# Nanobody design against a Burkholderia cenocepacia IS110 family transposase

Target sequence, possibly one domain of the transposase: MSQPVFVGIDVAKDSVEVCCSDTSTHAFENTEAEHAKLLRWLRRKTVTLVILEATGGYERACAVALAGAGLPVSVI

Starting nanobody (VHH): EVQLQESGGGLVQAGGSLRLSCAASGSIYRFIFMGWYRQAPGKQREVVAVIAINGITAYVDSVKGRFTISRDNAKNTVYLQMNSLKPEDTAVYYCNVFYFGKGIRNEWGKGTLVTVSS

The site is mostly a face of β-strands, with hydrophobic target residues such as F6, C19 and I51 near the acidic D10, E17 and E53. The nanobody's CDR2 lies over target F6, CDR1 reaches from F6 to I51, and CDR3 spans C19 to E53. Residues are numbered sequentially along each chain, without an antibody scheme.

All structures and binding effects here are computed, not measured. Every change is in the nanobody, and each variant is made from and compared with the best design so far.

## CDR2 and its surroundings at target F6

V50Y+F98N is predicted to be tolerated, with no real gain, so the starting design stays. In CDR2, Y50 keeps valine's contact with target F6 and also reaches S21. In CDR3, the smaller, polar N98 retains target C19 but gives up C20 and S21. The effects may cancel, or both may be small.

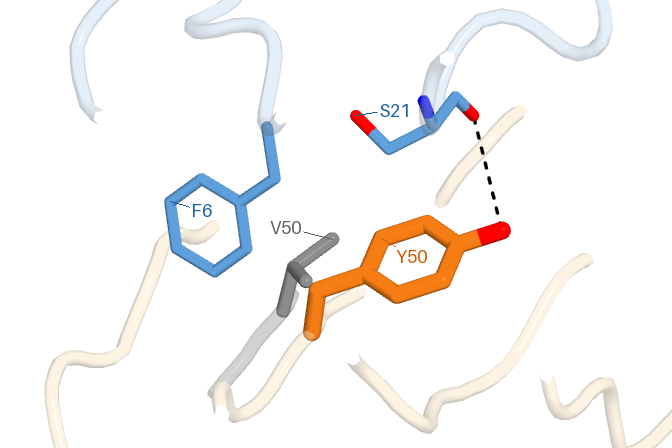
V50Y with target F6 and S21, showing the old side chain in gray, the new one in orange and target residues in blue. Dashes in these pictures mark polar contacts in a single prediction; some don't hold up in repeat predictions, and the text doesn't count them.

T57D+G101S is expected to enhance affinity and becomes the best design so far. CDR2 position 57 only grazes target F6 before and after, and CDR3 position 101 makes no stable contact as either residue. Nanobody I104 loses target E17, and the contacts do not explain the gain.

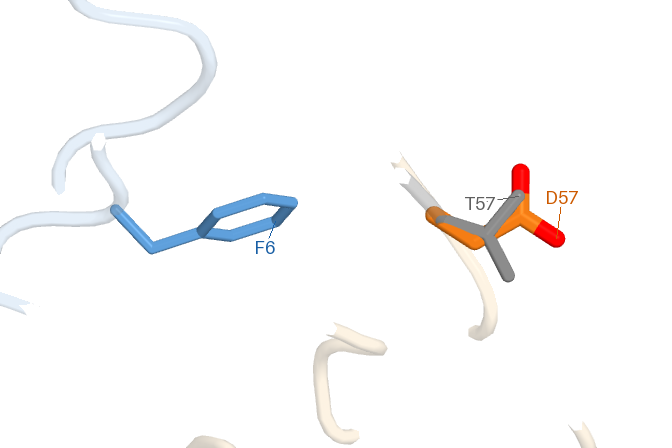
T57D with target F6.

R30G+V50A is predicted to be very damaging and is dropped. In CDR1, glycine gives up arginine's light touch on target E53 and I76. A50 still meets target F6 but not S21, which valine reaches in the best design so far. The hydrogen bond from the nanobody's G103 backbone to target D10 also goes. A thinner cover over F6 or a floppier CDR1 could be responsible.

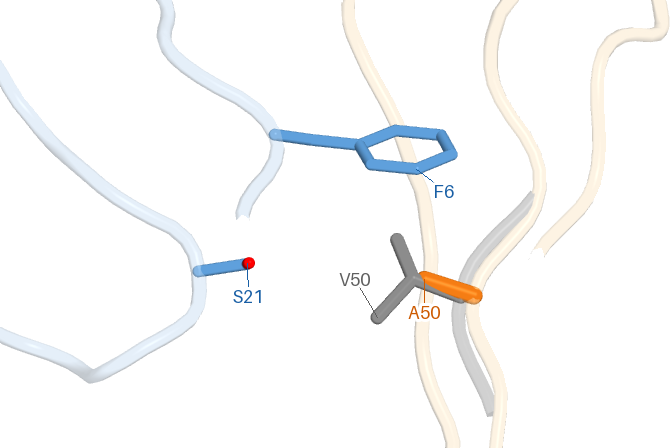
V50A with target F6 and S21.

## CDR1 and the strands carrying F6 and I51

I32V+Y59D is expected to reduce affinity sharply and is not kept. V32 in CDR1 still rests against target I51, and position 59 in CDR2 still skims P4. Nearby, nanobody F33 trades target G8 and I51 for S21. These contacts leave the size of the loss unexplained, though a new charge in place of an aromatic ring could unsettle the nanobody itself.

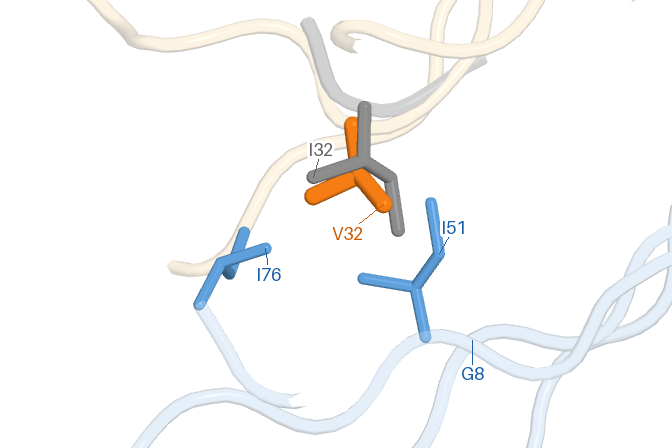
I32V with target G8, I51 and I76.

For R30Y+F33L, the prediction is reduced affinity, and the pair is discarded. Y30 gains a hydrogen bond to target E53. However, F33 covers target F6, V7, G8 and I51, while leucine reaches only F6. A broad, flat ring probably suits this surface, where G8 has no side chain to fill the space.

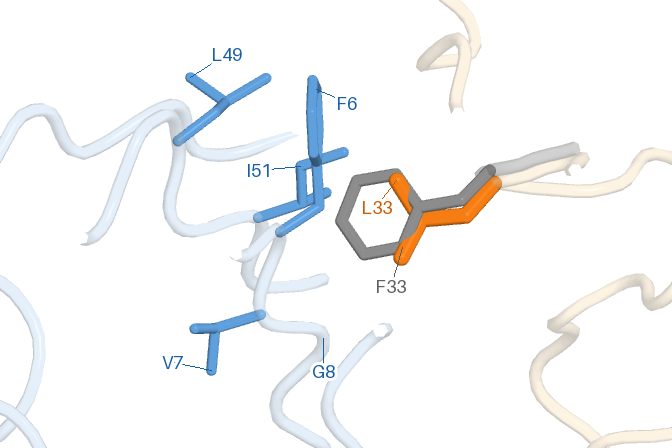
F33L with target F6, V7, G8, L49 and I51.

## CDR3 near target D10

N54A+I104F is predicted to be strongly damaging, so it is set aside. A54 in CDR2 loses a faint contact with target L49. In CDR3, I104 lies against target G8, V18 and C19, and phenylalanine exchanges V18 for I9 and D10. Nanobody Y37 and F98 lose packing against target S21 and C20, respectively, so the ring may crowd this edge of the interface.

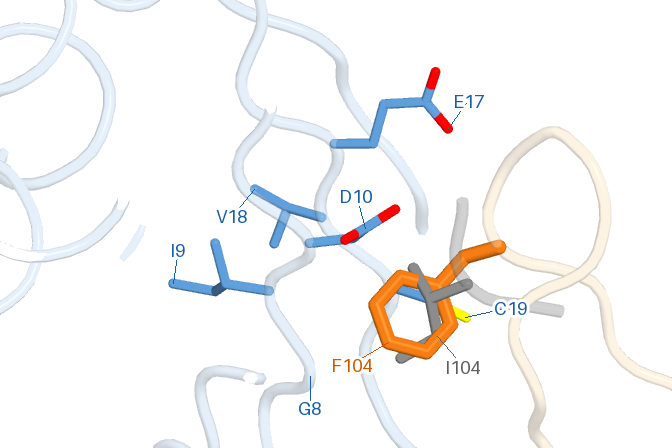
I104F with target G8, I9, D10, E17, V18 and C19.

Y59F+I104K is expected to leave affinity about the same and is not adopted. F59 skims target P4 as tyrosine does, while K104 has no lasting contact with the target. The nanobody settles into a different position, with its R30 forming a salt bridge to target E53. Hydrophobic contact at 104 therefore seems dispensable when the interface can rearrange.

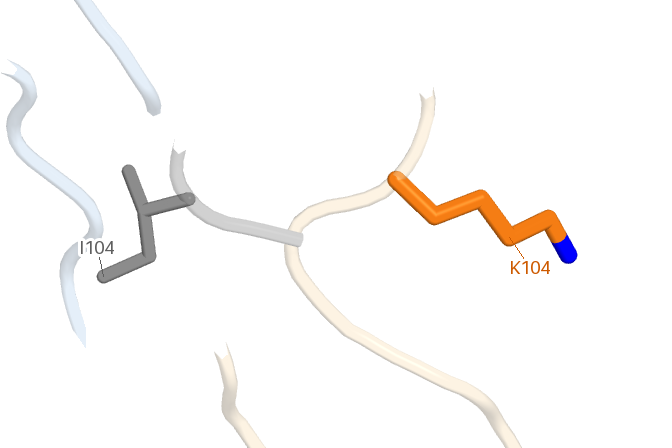
I104K, with the old binder laid onto the new pose and no target residue close enough to be drawn.

I32M+F100L is predicted to be damaging and goes no further. M32 adds target G8 to its contact with I51. In CDR3, F100 spreads across target I9, D10, I51, L52 and E53, but leucine keeps only D10 and E53. Losing the hydrophobic part of that patch is a plausible cause.

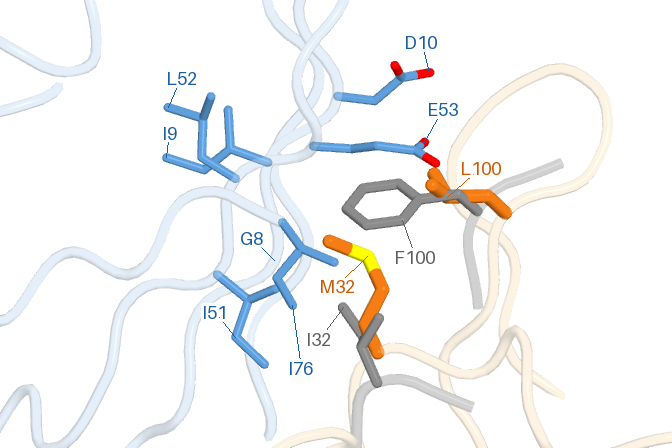
F100L and I32M with target G8, I9, D10, I51, L52, E53 and I76.

## The middle of the strand face

F33N+A52M is expected to reduce affinity greatly and is rejected. No reliable placement of the nanobody emerges, so the new contacts are unknown. The pair swaps the ring covering target F6, V7, G8 and I51 for a small polar group, and puts a long side chain where A52 of CDR2 sits against F6. Either could disrupt the fit.

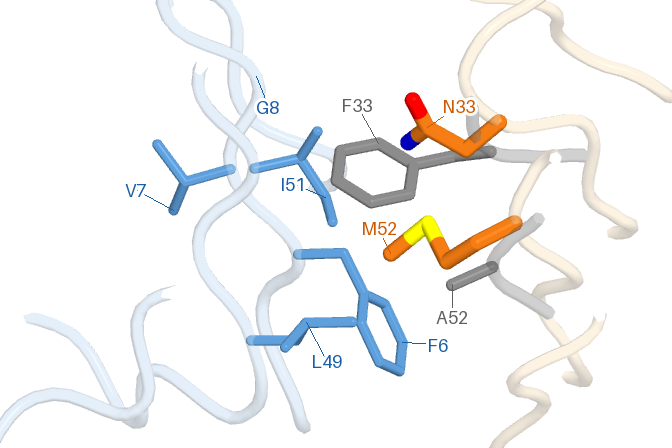
F33N and A52M with target F6, V7, G8, L49 and I51.

With F33V+I104L, a large drop in affinity is predicted, and the best design so far stands. L104 meets the same target residues as isoleucine, whereas V33 retains only F6. The bond from nanobody G103 to target D10 is lost too. As with leucine, the smaller side chain at 33 seems to cover too little.

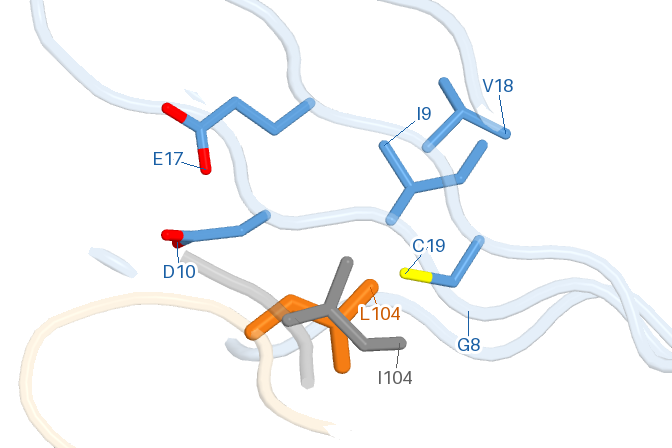
I104L with target G8, I9, D10, E17, V18 and C19.

A58Q+F100Y is expected to reduce affinity and is not retained. Q58 in CDR2 keeps alanine's contacts with target P4 and F6 and adds a hydrogen bond to T48. Y100 hydrogen-bonds to the target backbone at I9, I51 and E53, but loses packing against I51 and L52. The new bonds may not repay the cost of stripping water from polar groups.

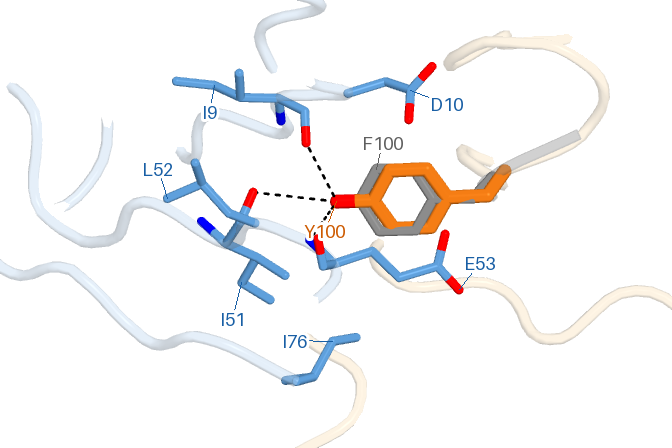
F100Y with target I9, D10, I51, L52, E53 and I76.

F33Y+G103Y is predicted to be highly damaging and is left behind. Y33 keeps target F6 but leaves V7, G8 and I51 for S21, bonding to its backbone. In CDR3, Y103 only brushes target D10, without glycine's backbone hydrogen bond. The hydroxyl may misplace the ring at 33, or the CDR3 loop may need glycine's flexibility.

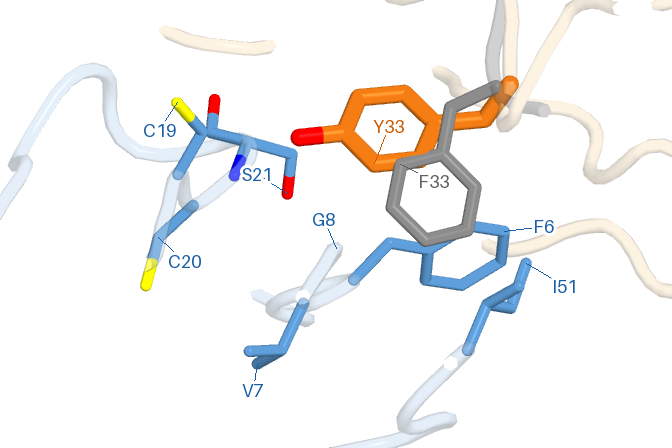
F33Y with target F6, V7, G8, C19, C20, S21 and I51.

## The flanks at P4, C19 and E53

I53S+A58L, both in CDR2, is predicted to be advantageous and becomes the best design so far. Position 53 remains at the fringe of target I51. L58 extends alanine's contacts with target P4 and F6 to V5 and T48, plausibly filling spare room with nonpolar surface. Nanobody R30 gains a salt bridge to target E53, and I32 reaches G8. F33 trades target G8 and I51 for C19, so those particular contacts of the ring appear replaceable.

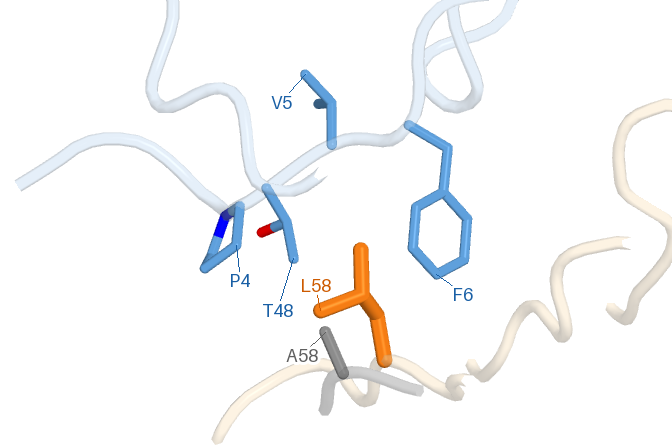
A58L with target P4, V5, F6 and T48.

F31M+F98R is expected to enhance affinity and is carried forward. In CDR1, M31 lightly touches target I76, where phenylalanine has no consistent contact. F98 lies against target C19 and T23 by this stage, and arginine keeps only C19. Positive charge might suit this acidic face, but R98 forms no salt bridge and the contacts give no clear explanation.

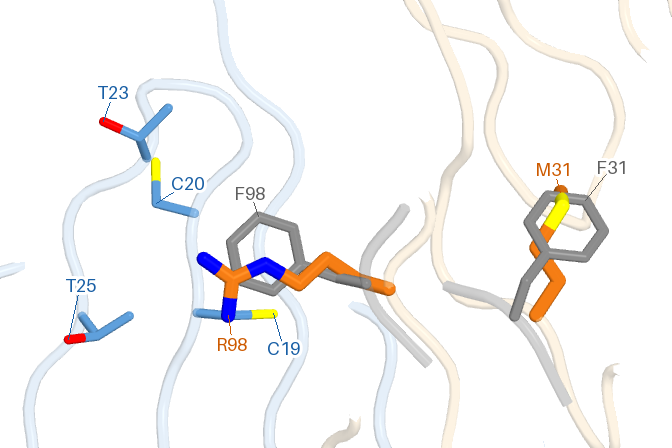
F98R and F31M with target C19, C20, T23 and T25.

L58W+F100I is predicted to be severely damaging and is not taken up. W58 keeps target P4 and F6 and reaches Q3 but loses V5 and T48, while neighboring nanobody I56 loses F6, suggesting excess bulk. I100, like leucine, holds only target D10 and E53, abandoning I9, I51, L52 and I76.

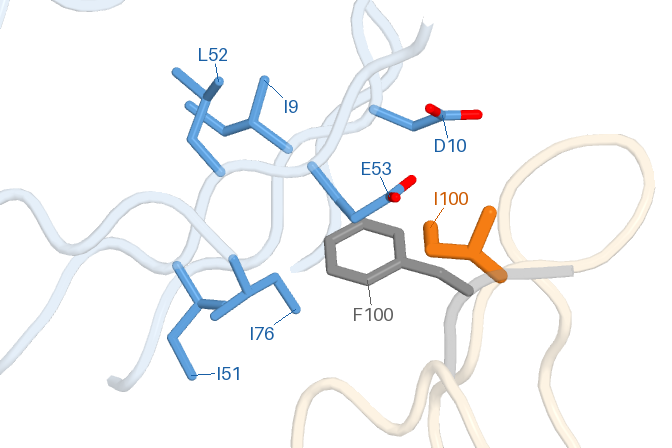
F100I with target I9, D10, I51, L52, E53 and I76.

I32D+I51L is expected to reduce affinity steeply and is discarded. Nanobody position 51, in CDR2, only grazes target F6 either way. D32 keeps target I51 but loses G8 and brings a negative charge close to E53, where repulsion is likely. Nanobody F100 also loses target I9 and I51.

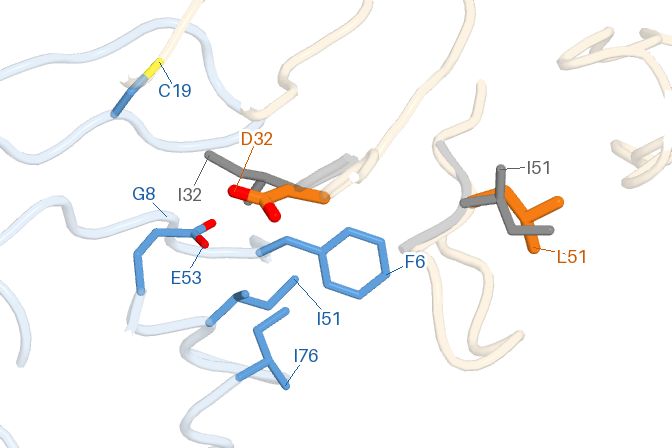
I32D and I51L with target F6, G8, C19, I51, E53 and I76.

## The whole interface

The best design overall carries F31M+I53S+T57D+A58L+F98R+G101S. It is predicted to bind far better than the starting nanobody, with a confidently modelled interface.

Final sequence: EVQLQESGGGLVQAGGSLRLSCAASGSIYRMIFMGWYRQAPGKQREVVAVIASNGIDLYVDSVKGRFTISRDNAKNTVYLQMNSLKPEDTAVYYCNVRYFSKGIRNEWGKGTLVTVSS

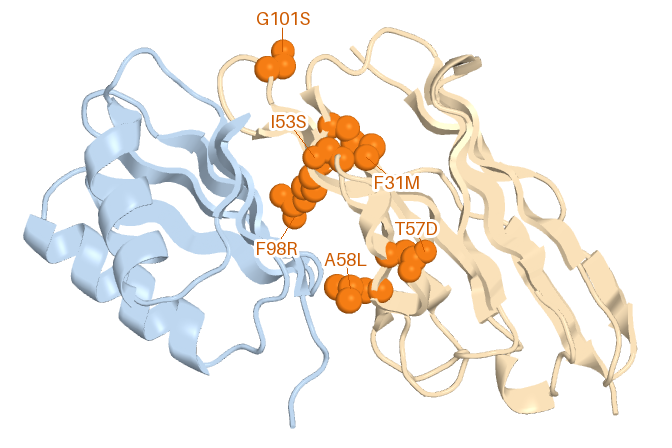
The final complex, with the target in pale blue, the binder in pale orange and side chains that differ from the start as orange spheres.

Because changes come in pairs, preferences at single positions are inferences. The predictions favor two nanobody phenylalanines at the core: F33 against target F6 and C19–S21, and F100 across I9, D10, I51–E53 and I76. Every variant replacing either fares worse, even with tyrosine. Between them, nanobody I32 suits target G8 and I51.

Around target F6, the predictions favor nonpolar cover from nanobody V50, A52 and I56, with a medium-sized leucine at 58 reaching target P4, V5 and T48. At the edges, nanobody R30 pairs with target E53, and framework Y37 bonds to the backbone of target S21. Position 98 accepts polar or basic residues.

The predictions argue against acidic residues near target E53, smaller or more polar replacements for the core rings, and probably bulky aromatics at nanobody positions 58, 103 and 104.